Client: A glutamine on one of the target's helices meets the nanobody's framework, CDR1 and CDR3 all at once. The target is single-stranded DNA-binding protein from Mycobacteriales.

Its sequence is: MYETHGTVVGTIITAPVTRSNSDGEEFLSFRMASTVRRRDFSTGDWRDGSTLYLTVTCRRRLMAGVAQSLAKGDPVMVTGEMQTSEYTSRDGTARSDLQLRATAIGPDLSRCTVTVERERRAAPDAVGDATAVPDADSLVA

The starting nanobody is: DVQLVESGGGLVQPGGSLRLSCAASESIASILAIAWYRQGPGEQRELVAVILDSGKEIYADSVKGRFTISRDNAKNMVYLLMSNLRPEDTAVYYCNRGRRGPWGQGTQVTVSS

Consultant: That is target Q68, numbering each chain sequentially, with no antibody scheme. Nearby, target M63, A64 and A67 offer a nonpolar patch, bordered by polar T18 and E26. Every structure and binding outcome here comes from computation, not measurement.

Client: The first step is L52F with I58F in CDR2. Binder L52 only grazes target T18, M63 and A67, while I58 rests against target R61, M63 and A64. What happens?

Consultant: The pair is predicted to bind far more tightly and becomes the current lead. The pose shifts, with F52 against target T18, M63, A64 and A67, and F58 against target R60, M63, A64 and A141. The rings probably cover the nonpolar patch better, though neither can take sole credit.

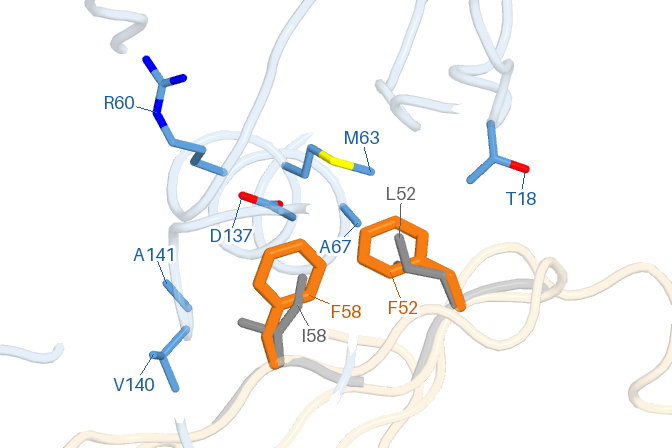
L52F and I58F near target T18, R60, M63 and A67, with the old binder laid onto the new pose, old side chains gray, new ones orange and target residues blue. The close-ups each come from a single predicted structure, whose polar contacts are dashed; the discussion ignores those that don't recur across predictions.

Client: What about S54H with K56I? Binder S54 hydrogen-bonds to target E26, and K56 lies against target E26 and M63.

Consultant: That comes out behind the current lead in the prediction. H54 meets target T18 and I56 keeps the lysine's partners, but the hydrogen bond disappears. Losing it, along with a positive charge beside acidic E26, may be the cost.

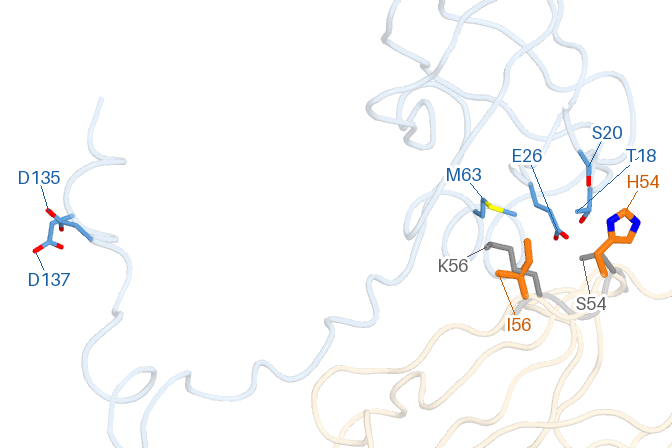
S54H and K56I beside target T18, S20, E26 and M63.

Client: Next come A35M, K56S and R97Y. Binder A35 contacts target Q68, K56 meets target E26 and M63, and R97 skims target A67 and Q68.

Consultant: Together they are predicted to weaken binding. In a shifted pose, M35 reaches target A67 and Q68, S56 hydrogen-bonds to target E26, and Y97 has no stable partner. The new contacts may not repay the loss of lysine's length and charge.

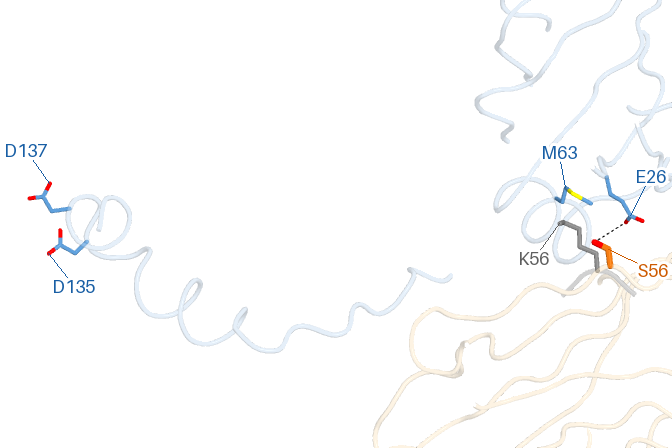
K56S beside target E26 and M63.

Client: And K56H with Y59W? That replaces the same lysine, plus a tyrosine that brushes target R61 and V140.

Consultant: This is expected to be a weaker binder. H56 still meets target E26 and M63, and W59 hardly reaches target R61. The contacts explain little, although a mostly neutral histidine may suit E26 less well than lysine.

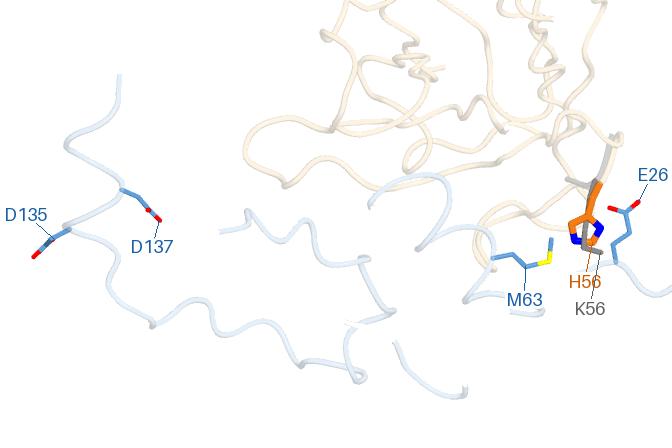
K56H near target E26, M63, D135 and D137.

Client: How do A33P and S54Y fare? Binder A33 lightly touches target A67 and Q68, and S54 has its bond to target E26.

Consultant: They fall far behind in the prediction, with no reliable pose from which to read contacts. Proline might distort CDR1, or tyrosine might crowd the interface, but both ideas are conjecture.

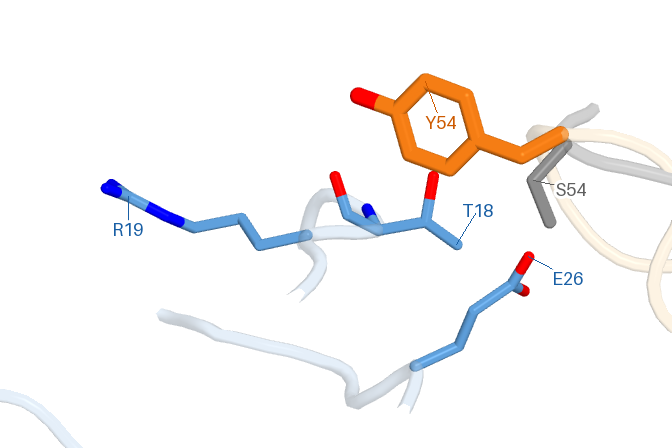
S54Y laid onto the earlier design's pose, near target T18, R19 and E26.

Client: The next step pairs I34L with E57R. Binder I34 just brushes target Q68, and E57 has no consistent target contact.

Consultant: Predicted binding is about unchanged, so the current lead stays. L34 has no steady partner and R57 only grazes target D137. The pose shifts, trading binder A35 for V50 against target Q68, among other exchanges that may cancel out.

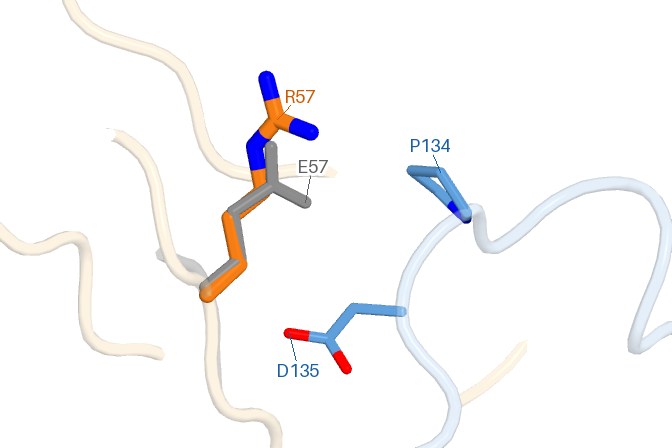
E57R near target P134 and D135.

Client: What of L32I with F58S? Binder L32 nestles against target P16, V17, L28 and A67, while F58 covers target R60, M63, A64 and A141.

Consultant: The variant is predicted to bind far more weakly. I32 keeps only target P16 and A67, and S58 scarcely reaches target A64. Both positions lose nonpolar packing, which is the likely cause.

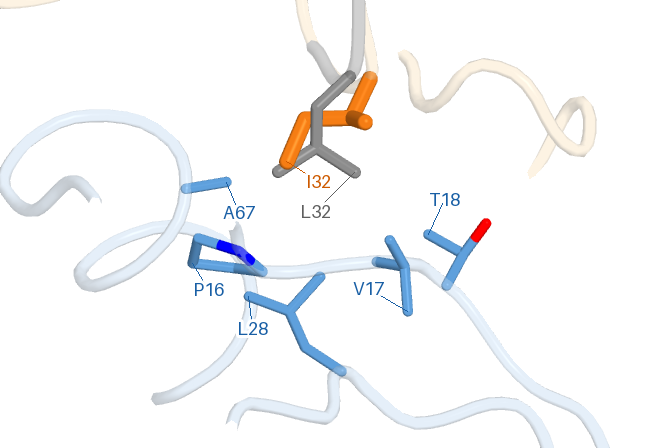
L32I among target P16, V17, L28 and A67.

Client: Then F52Y with G98Y? Binder F52 sits on target T18, M63, A64 and A67, and G98 skims target Q68.

Consultant: A much weaker binder is expected, and its placement is uncertain. An added hydroxyl may be hard to bury at 52, or a ring may not fit at 98.

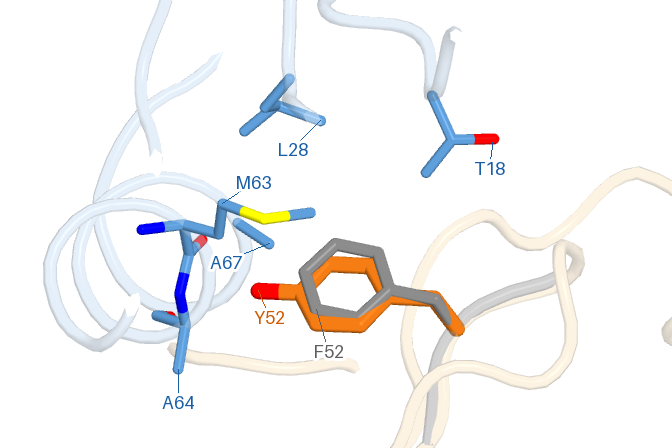
F52Y laid onto the earlier design's pose, among target T18, L28, M63, A64 and A67.

Client: Now take D53V, Y59S and R99K. Binder D53 hydrogen-bonds to target T18, Y59 brushes target R61 and V140, and R99 bonds backbone to backbone with target Q68.

Consultant: The prediction puts this set behind. K99 preserves the backbone bond and S59 gains one to target R61, but V53 only grazes target T18. Valine's side chain cannot hydrogen-bond, which plausibly contributes.

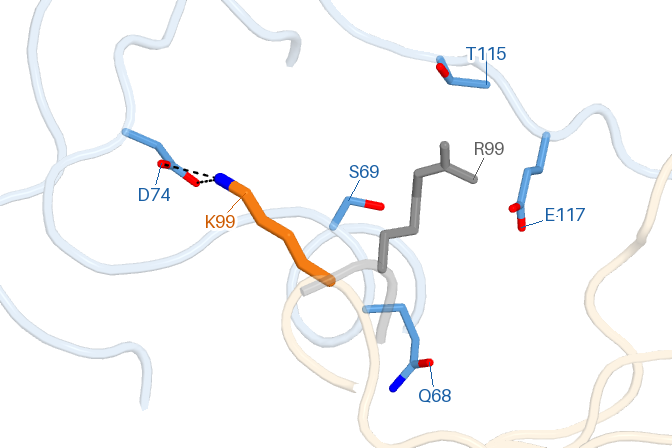
R99K near target Q68, S69, D74 and E117.

Client: What about F52L with S54G? These replace the ring on target T18, M63, A64 and A67, and the serine bonded to target E26.

Consultant: Binding is predicted to weaken. L52 packs against target M63 alone, and G54 makes only glancing contact with target E26. Gains elsewhere, such as binder V50 against target Q68, apparently do not compensate.

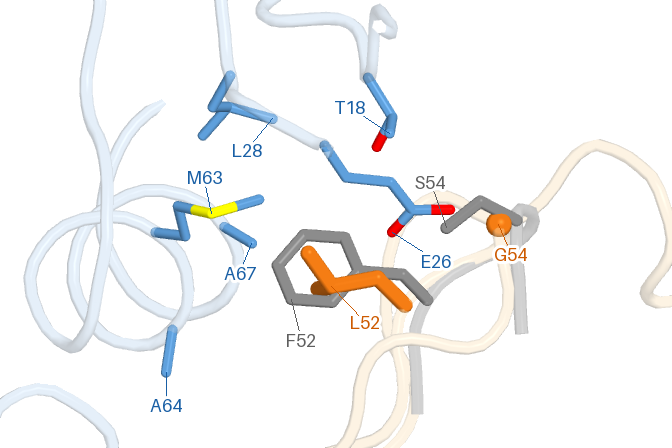
F52L and S54G beside target T18, E26, M63, A64 and A67.

Client: Next are I34V, S54R and G98D. Binder I34 and G98 both skim target Q68, and S54 bonds to target E26.

Consultant: These mutations are predicted to strengthen binding, and all three join the current lead. The pose shifts. R54 hydrogen-bonds to target S20 and to T18, including its backbone, while lying against T18 and E26. D98 presses on target Q68, and V34 has no stable contact. Arginine's reach and multiple donors probably suit this polar edge, but the step does not isolate it.

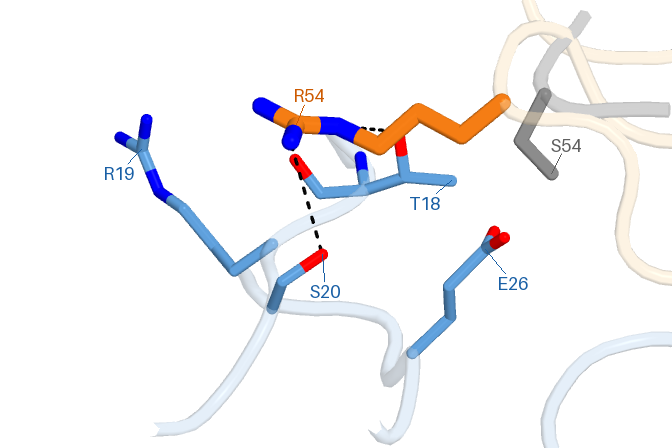
S54R beside target T18, R19, S20 and E26.

Client: From there, what do L32M and F52W do? Binder L32 still meets target P16, V17, L28 and A67, and F52 meets target T18, M63, A64 and A67.

Consultant: They come out far behind in the prediction, and no dependable pose emerges. Both side chains remain hydrophobic, so size or shape is the likelier problem.

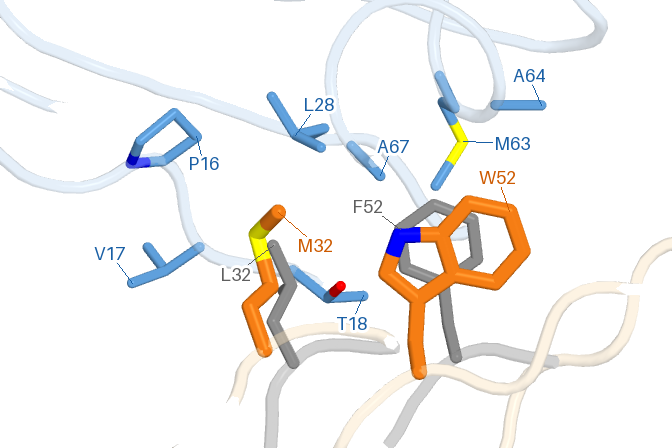
L32M and F52W near target P16, L28, M63 and A67.

Client: And D53R with R54N? Binder D53 bonds to target T18, while R54 engages target T18, S20 and E26.

Consultant: This design is predicted to bind more weakly. R53 finds no lasting partner, and N54 merely rests on target T18. The lost hydrogen bonds are a plausible reason.

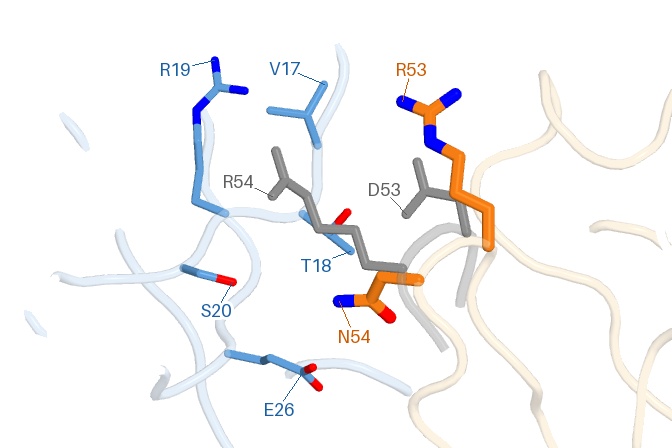
D53R and R54N near target T18, S20 and E26.

Client: Consider L32W, R54S and R99Q. Binder L32 sits by target P16, V17, L28 and A67, and R54 by target T18, S20 and E26. Binder R99 contacts target Q68 and S69 and forms a salt bridge with target E117.

Consultant: The predicted weakening is large, and the pose is too uncertain to interpret. Tryptophan may be too bulky at 32, while removing both arginines could forfeit their polar contacts.

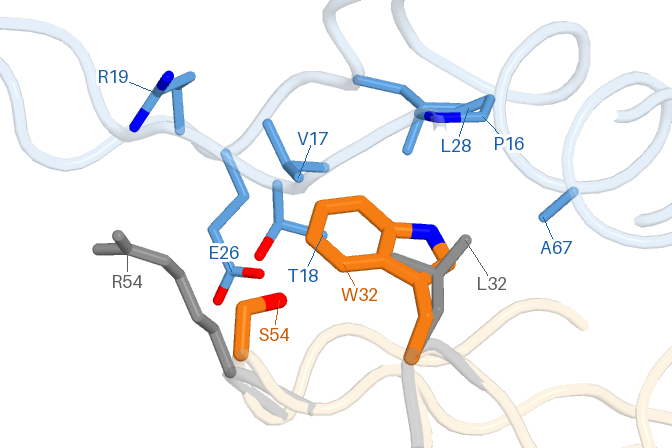
L32W and R54S laid onto the earlier design's pose, near target P16, T18, E26 and L28.

Client: How about R54H with Y59V? Binder R54 has its bonds to target T18 and S20, and Y59 now has no steady target contact.

Consultant: It is expected to be a far weaker binder. H54 lies against target T18 and E26 and hydrogen-bonds to E26, while V59 bonds through its backbone to target R61. The shorter histidine probably cannot replace arginine's network, though losing the tyrosine may also matter.

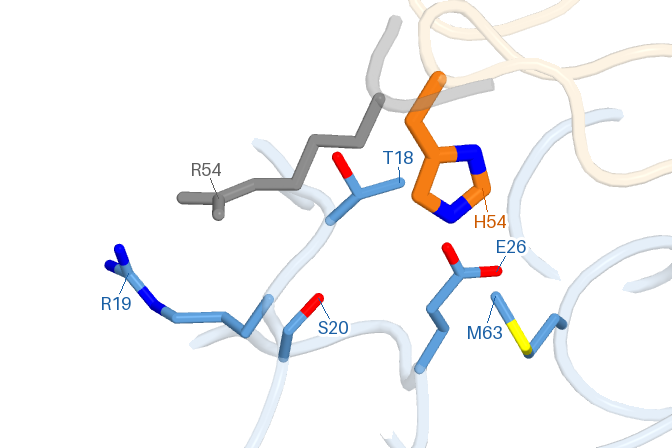
R54H beside target T18, S20 and E26.

Client: Which design is best overall?

Consultant: The one carrying I34V, L52F, S54R, I58F and G98D, which is predicted to bind far more tightly than the start and has a confidently modelled interface.

Its sequence is: DVQLVESGGGLVQPGGSLRLSCAASESIASILAVAWYRQGPGEQRELVAVIFDRGKEFYADSVKGRFTISRDNAKNMVYLLMSNLRPEDTAVYYCNRDRRGPWGQGTQVTVSS

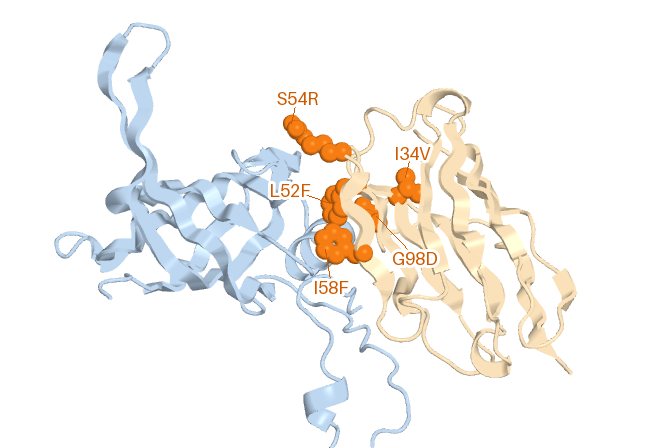
The whole final complex, with the target pale blue, the binder pale orange and side chains that differ from the start as orange spheres.

Client: So what does this target want from a binder?

Consultant: The predictions favor a closely fitted nonpolar center: phenylalanines at binder 52 and 58 over target M63 and A64, and leucine at 32 against target P16, V17, L28 and A67. At the polar edge, they favor an acceptor such as binder D53 for target T18, arginine at 54 for target T18 and S20, and lysine at 56 beside target E26. Binder Y37, L47, V50 and R97 through R99 surround target Q68. Salt bridges join binder R99 to target E117, binder R100 to target D74, and binder E43 and E46 to target R120.

Because the mutations come in groups, each individual preference is an inference. Still, the predictions argue against enlarging or shrinking binder F52, reshaping L32, stripping the ring from F58, or giving up the charged side chains at 53, 54 and 56.